# A helical minibinder against Dothideomycetes acylphosphatase

Target, acylphosphatase from Dothideomycetes: MSKRISFKVEGVVQGVNFRSWTEQKANGLNVTGWVKNAADGTVVGEAQGDQSALEKFVQHLNIGPQPAKVKKVDQKDIDTKDGESSFGQG

Starting binder, 64 residues: SFEEKAKKVEEKLIDYLKVFISSVIDDLKLLIKNPEKREYDINFLKNMIKEAKEDIGNILKELQ

This is the structural model for those sequences.
Amino acid sequence: MSKRISFKVEGVVQGVNFRSWTEQKANGLNVTGWVKNAADGTVVGEAQGDQSALEKFVQHLNIGPQPAKVKKVDQKDIDTKDGESSFGQG
Amino acid sequence: SFEEKAKKVEEKLIDYLKVFISSVIDDLKLLIKNPEKREYDINFLKNMIKEAKEDIGNILKELQ
């Protein structure tokens, strides 16, 4: 059944195409949600999909696009949203 | 104070630009090295530039 998480990615993760890369991975896994740059230098967002898709999605977040240097990914279970059909930036 | 805001913005912008420039250089090296993925690497560069435009704008808004 669908689950939803919030996530925070720490490291050298801004200026490395992280948001577009994340959107591409989410679309390939049928994960909906959003991603943005936070003022503290991290990348944050929410993702919703089945549990196995979210596990793969988080595995991608731990890697990032090639220029990225991911130090840590925090996640937290949160309530699902109805009617969300896409993964966007912002 | 405004001076404190300006110093913070300068630091954020410098840090961002260092990473961005390094990322562009790395992508250009991939364009040369991997001709079979050239279309992907060009699109990656276009997306980096689009994101940088937004990010730089947001950093500069902190002066307001």
């Amino acid at each position: 059944m669908s689950k939803r998480i919030s996530f925070k990615v720490e490291g050298v993760v801004q200026g490395v195409n992280f948001r577009s890369w994340t959107e591409q991975k989410a679309n390939g896994l049928n994960v909906t949600g959003w991603v943005k740059n936070a003022a503290d230098g991290t990348v944050v967002g929410e993702a919703q999909g089945d549990q196995s898709a979210l596990e793969k999605f988080v595995q991608h977040l731990n890697i990032g696009p090639q220029p990225a240097k991911v130090k840590k990914v925090d996640q937290k279970d949160i309530d699902t949203k109805d009617g969300e059909s896409s993964f966007g930036q912002g | 104070s405004f001076e404190e805001k300006a110093k913070k913005v300068e630091e954020k912008l410098i840090d961002y630009l260092k990473v961005f420039i390094s990322s562009v250089i790395d992508d250009l090296k991939l364009l040369i090295k991997n001709p079979e993925k050239r279309e992907y690497d060009i699109n990656f560069l276009k997306n980096m530039i689009k994101e940088a435009k937004e990010d730089i704008g947001n950093i500069l808004k902190e002066l307001q």

The site spans the target's Val12, its Gln14–Asn17 loop, the helix carrying Arg19 and Ser20, Asn37 on a strand, and the Pro65–Pro67 loop. Two binder helices lie against it. Every structure and binding outcome here is computed, with none measured.

Each round mutates the baseline, meaning the best design so far. Residues belong to the binder unless marked as the target's.

## Around target Gly15 and Asn17

Round 1 changes tyrosine 16 to glutamine, valine 19 to leucine and glutamate 51 to asparagine. Tyr16 rests on target Gln14 and Gly15, Val19 meets target Val12, and Glu51 engages target Asn17, Arg19 and Ser20. The predicted effect on binding is strongly unfavorable. No reliable pose emerges. Losing Glu51's salt bridge to target Arg19 may contribute, though no mutation is isolated.

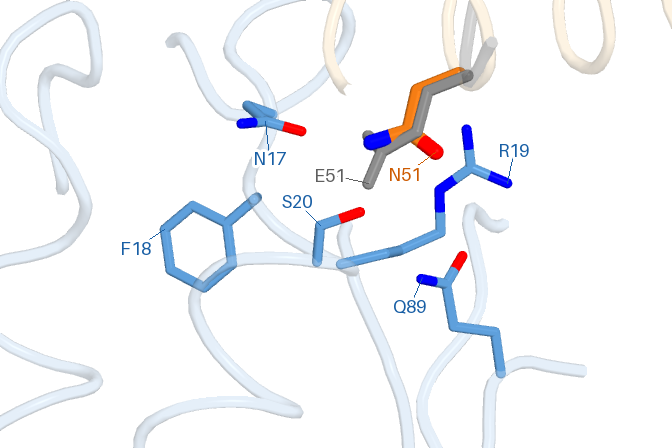
Glutamate 51 to asparagine, overlaid on the baseline pose (old side chain gray, new orange), with target Asn17, Arg19 and Ser20 in blue. Each close-up shows one of several predicted models, with close polar atoms joined by dashes; only those that persist from model to model count as bonds in the text.

Round 2 changes phenylalanine 20, which only grazes target Gly15, to histidine. The variant is expected to bind far less strongly. Its placement is uncertain, and so slight an original contact does not explain the loss.

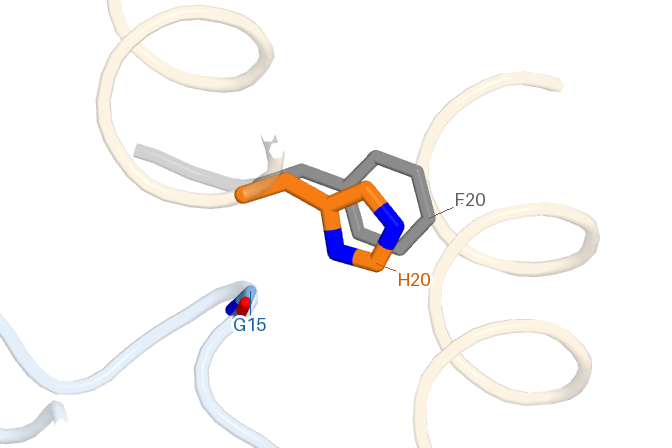
Phenylalanine 20 to histidine, with target Gly15.

Round 3 changes methionine 48, which lies against target Asn17, to glutamine. The target is predicted to be bound worse than by the baseline. The variant has no settled pose, perhaps because a polar amide packs less well here than a hydrophobic chain.

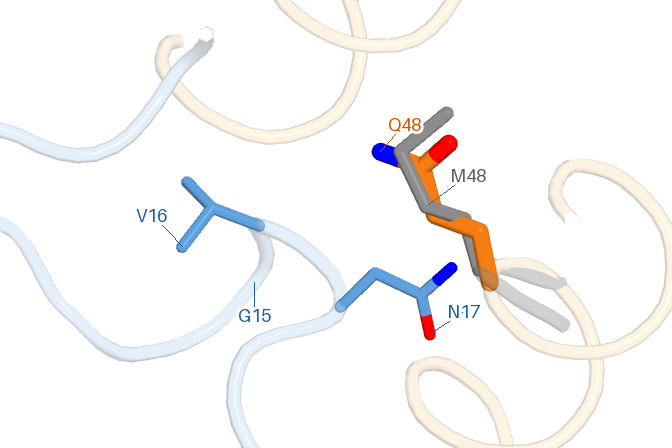
Methionine 48 to glutamine, with target Gly15, Val16 and Asn17.

## From target Arg19 to the Pro67 loop

Round 4 changes glutamate 54, salt-bridged to target Arg19, to methionine. Modelled target engagement is reduced. The new contacts are unresolved, but a hydrophobic side chain plausibly suits this charged neighborhood poorly.

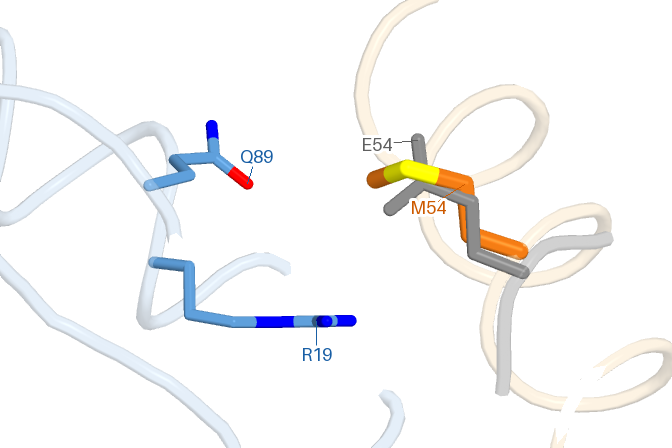
Glutamate 54 to methionine, with target Arg19 and Gln89.

Round 5 changes aspartate 26, a helix 1 residue without a stable target contact, to methionine. The prediction places it above the baseline, and it is carried forward. Met26 lies against target Gln66 and Pro67, while Glu51 loses a backbone hydrogen bond to target Arg19. The flexible nonpolar chain probably helps by covering the proline ring.

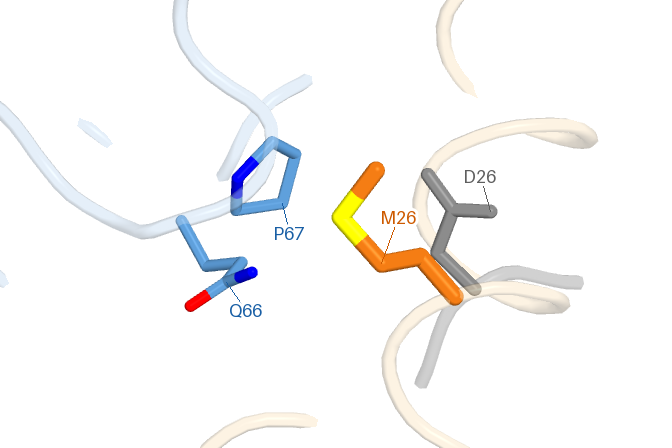
Aspartate 26 to methionine, with target Gln66 and Pro67.

Round 6 changes valine 19 to histidine, methionine 26 to tyrosine and aspartate 55 to arginine. Val19 touches target Val12 and Gly15, and Met26 covers target Gln66 and Pro67. Asp55 salt-bridges target Arg19 and hydrogen-bonds target Asn37. The modelled binder holds the target far less firmly, with no dependable pose. Repulsion from target Arg19 and crowding by the rings are both possible causes.

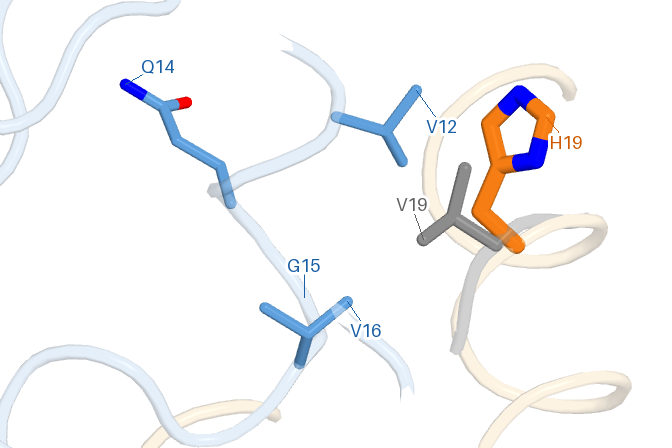
Valine 19 to histidine, overlaid on the baseline pose, with target Val12 and Gly15.

Round 7 changes phenylalanine 44 to tryptophan, glutamate 51 to tryptophan and aspartate 55 to leucine. Phe44 sits against target Asn17, Pro65 and Pro67, and both acids pair with target Arg19. The computed effect on binding is strongly unfavorable. No clear arrangement emerges, plausibly because bulk is added just as salt bridges are removed.

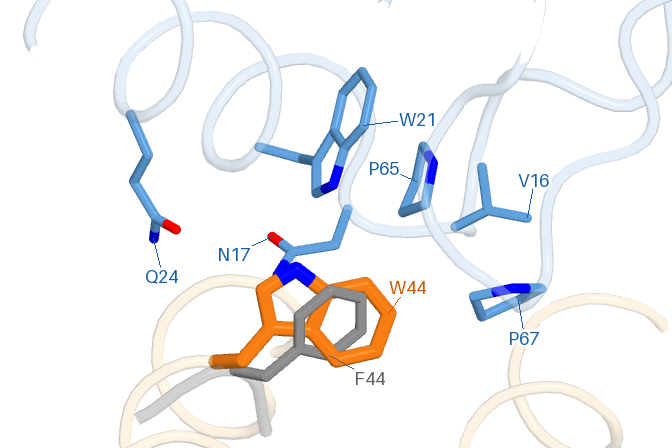
Phenylalanine 44 to tryptophan, overlaid on the baseline pose, with target Asn17, Pro65 and Pro67.

Round 8 changes serine 23 to alanine. The serine hydrogen-bonds the backbone of target Gly15 and touches target Pro67. The variant is predicted to bind more strongly and becomes the baseline. Ala23 keeps the proline contact, Met48 gains target Val16, and Val19 loses target Gly15. Alanine's nonpolar surface and helix preference may outweigh the lost hydrogen bond.

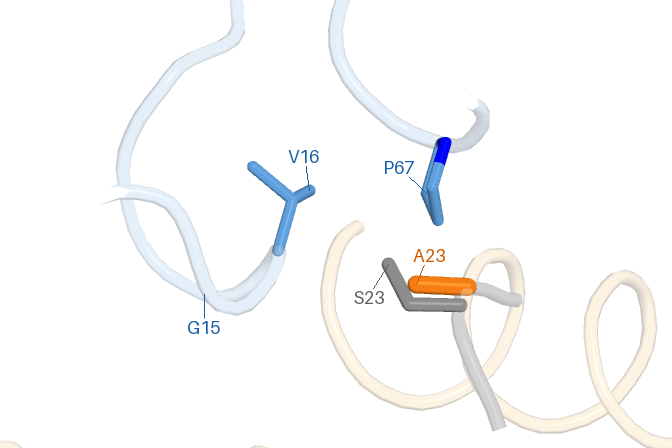
Serine 23 to alanine, with target Gly15, Val16 and Pro67.

Round 9 changes valine 19 to threonine, leucine 30 to phenylalanine and phenylalanine 44 to isoleucine. Val19 meets target Val12, Leu30 meets target Gln66, and Phe44 spans target Asn17, Pro65 and Pro67. The target is expected to be bound far worse than by the baseline. The pose is unresolved. Removing the ring that bridges both target loops is one possible cause.

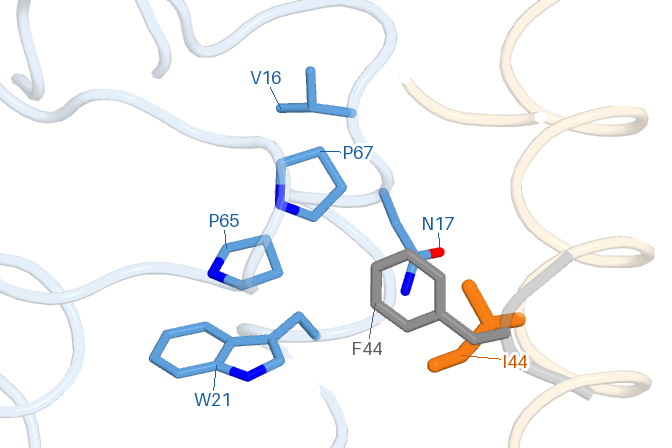
Phenylalanine 44 to isoleucine, with target Asn17, Pro65 and Pro67.

## Along binder helix 2

Round 10 changes tyrosine 40, which brushes target Trp21, to phenylalanine. Predicted target engagement is sharply reduced. Phe40 brushes target Gln24 instead. The hydroxyl appears to matter, but these faint contacts do not show why.

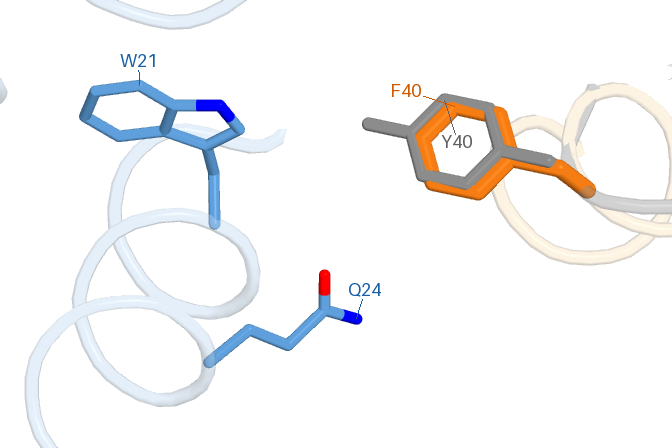
Tyrosine 40 to phenylalanine, with target Trp21 and Gln24.

Round 11 changes aspartate 55, the partner of target Arg19 and Asn37, to tryptophan. The calculation places it far below the baseline. It cannot be positioned reliably, probably because a bulky indole cannot reproduce the carboxylate's salt bridge and hydrogen bond.

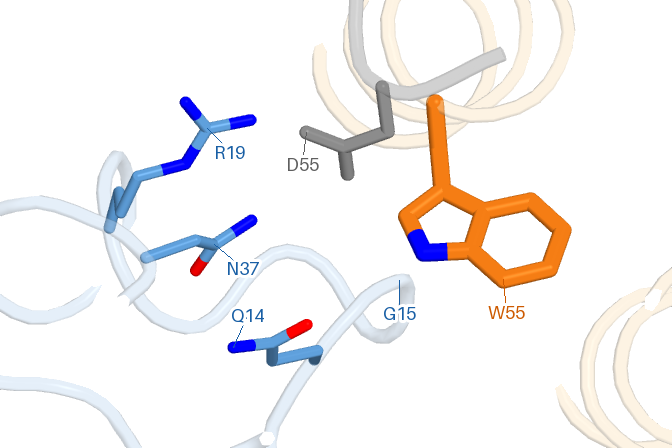
Aspartate 55 to tryptophan, with target Arg19 and Asn37.

Round 12 changes methionine 48 to leucine, glutamate 51 to aspartate and aspartate 55 to tryptophan. Met48 touches target Val16 and Asn17, and both acids pair with target Arg19. The modelled binder holds the target less firmly.

Leu48 keeps the methionine's contacts. Asp51 retains the salt bridge but hydrogen-bonds the target backbone at Gly15, Val16 and Asn17 instead of Ser20. Trp55 rests on target Gln14 and Gly15. Tyr16 and Tyr40 gain hydrogen bonds to target Gly15 and Gln24 respectively, while Leu30 and Phe44 leave the target's Pro65–Pro67 loop. The binder seems to shift, and its new bonds apparently fail to offset the lost contacts.

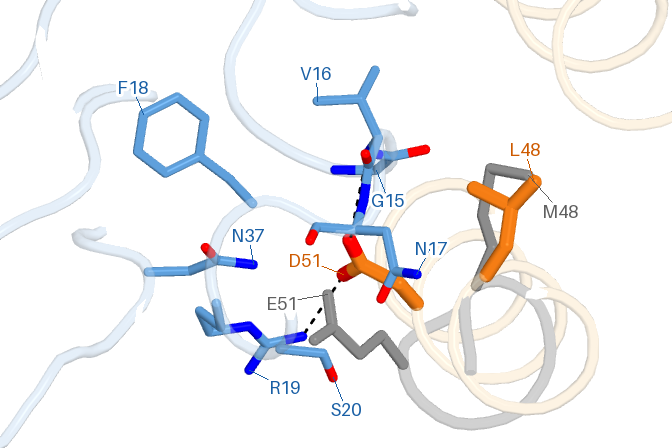
Glutamate 51 to aspartate and methionine 48 to leucine, with target Gly15 through Ser20.

## The interface rim and binder position 44

Round 13 changes aspartate 41, which has no persistent target contact, to tyrosine. The predicted effect on binding is roughly neutral, so the baseline stays. Tyr41 skims target Gln66, probably too lightly to help, and Phe44 loses its backbone hydrogen bond to target Asn17.

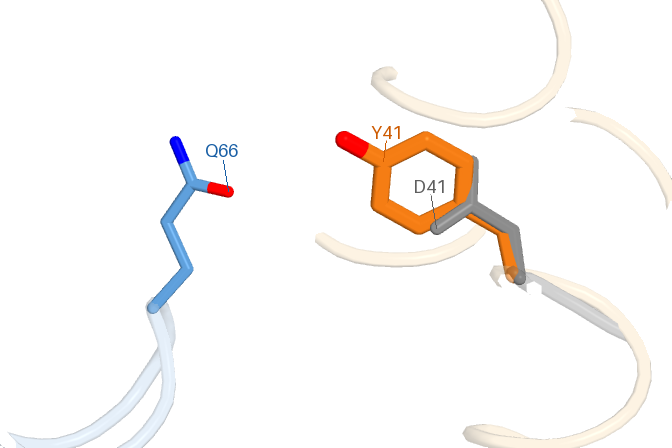
Aspartate 41 to tyrosine, with target Gln66.

Round 14 changes glutamate 54, paired with target Arg19, to glutamine. The variant is expected to bind about as strongly and is not kept. Gln54 only grazes that arginine. Together with round 4, this suggests that polarity matters more here than the salt bridge.

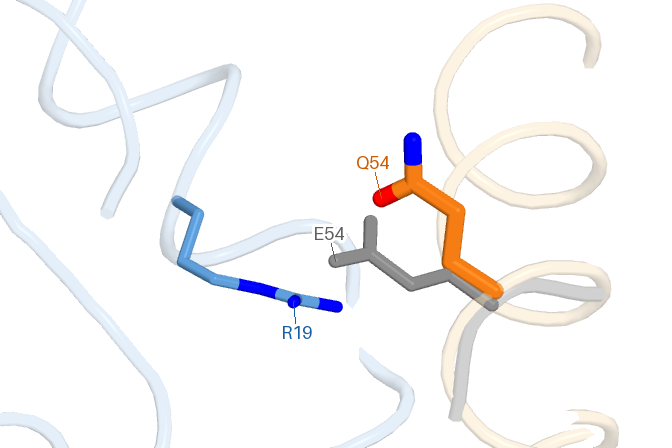
Glutamate 54 to glutamine, with target Arg19.

Round 15 changes phenylalanine 44, seated on target Asn17, Pro65 and Pro67, to histidine. The target is predicted to be bound far worse than by the baseline. His44 adds a hydrogen bond to target Asn17 but loses target Pro65. A larger, less polar ring probably suits the prolines better.

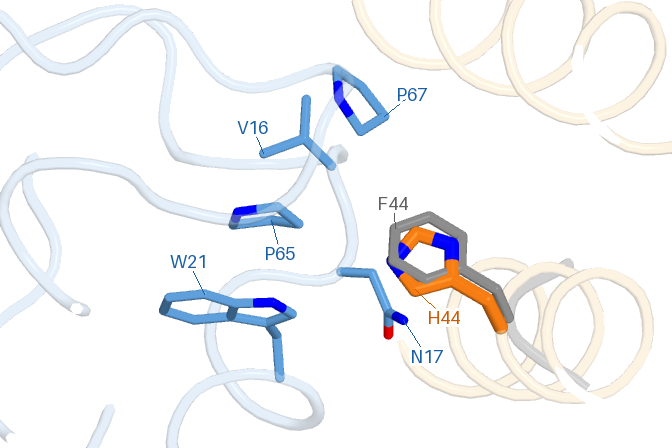
Phenylalanine 44 to histidine, with target Asn17, Pro65 and Pro67.

Round 16 changes serine 22 to proline, aspartate 27 to threonine and aspartate 41 to tyrosine. None of the original residues contacts the target consistently. Computed target engagement improves, and all three are kept. Pro22 makes no lasting contact, Thr27 brushes target Pro67, and Tyr41 skims target Gln66. Phe44 loses its backbone hydrogen bond to target Asn17, and Met48 loses target Val16. These contacts do not explain the gain. Tyr41 alone is about neutral, which points to the other mutations or to the combination.

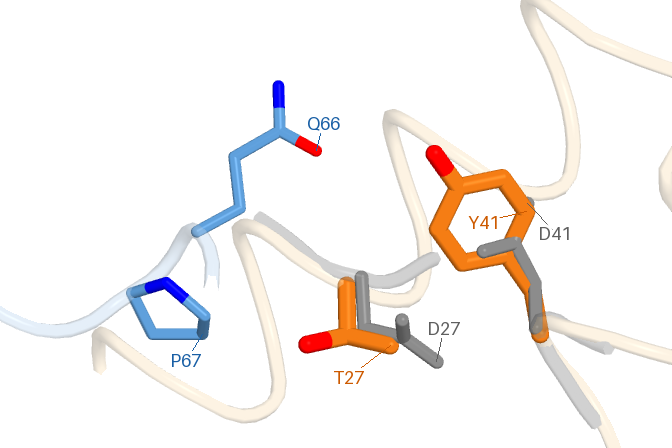
Aspartate 41 to tyrosine and aspartate 27 to threonine, with target Gln66 and Pro67.

## The whole interface

The best design comes from round 16 and carries Pro22, Ala23, Met26, Thr27 and Tyr41. It is predicted to bind far better than the start, with a confidently modelled interface.

Final binder: SFEEKAKKVEEKLIDYLKVFIPAVIMTLKLLIKNPEKREYYINFLKNMIKEAKEDIGNILKELQ

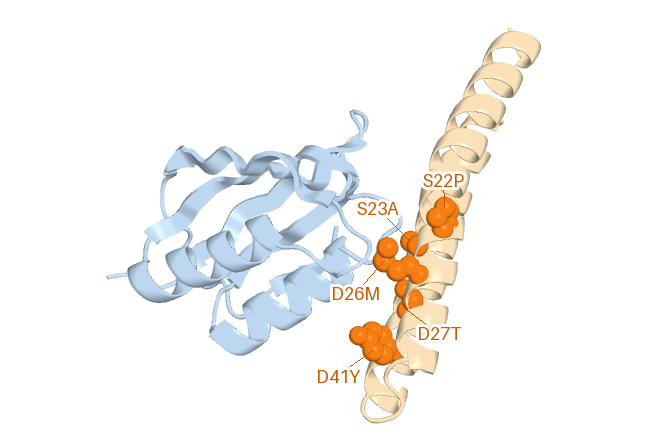
The final complex, with the target pale blue, the binder pale orange and side chains differing from the start as orange spheres.

The predictions favor nonpolar cover for the target's Pro65–Pro67 loop: phenylalanine at binder position 44, a small alanine at 23 and a flexible methionine at 26, with Leu30 alongside. They also favor methionine over glutamine at 48, against target Asn17. Tyr16 and Val19 cover target Gly15 and Val12, though neither is tested alone.

Around target Arg19, the favored design keeps the acids Glu51 and Asp55, with Glu51 tested only in combinations. Position 54 seems to need only a polar side chain. Phe20 and Tyr40 are worth retaining despite their faint contacts. The predictions argue against bulky replacements for Asp55, a hydrophobic residue at 54, and trading packing on the target's prolines for extra hydrogen bonds.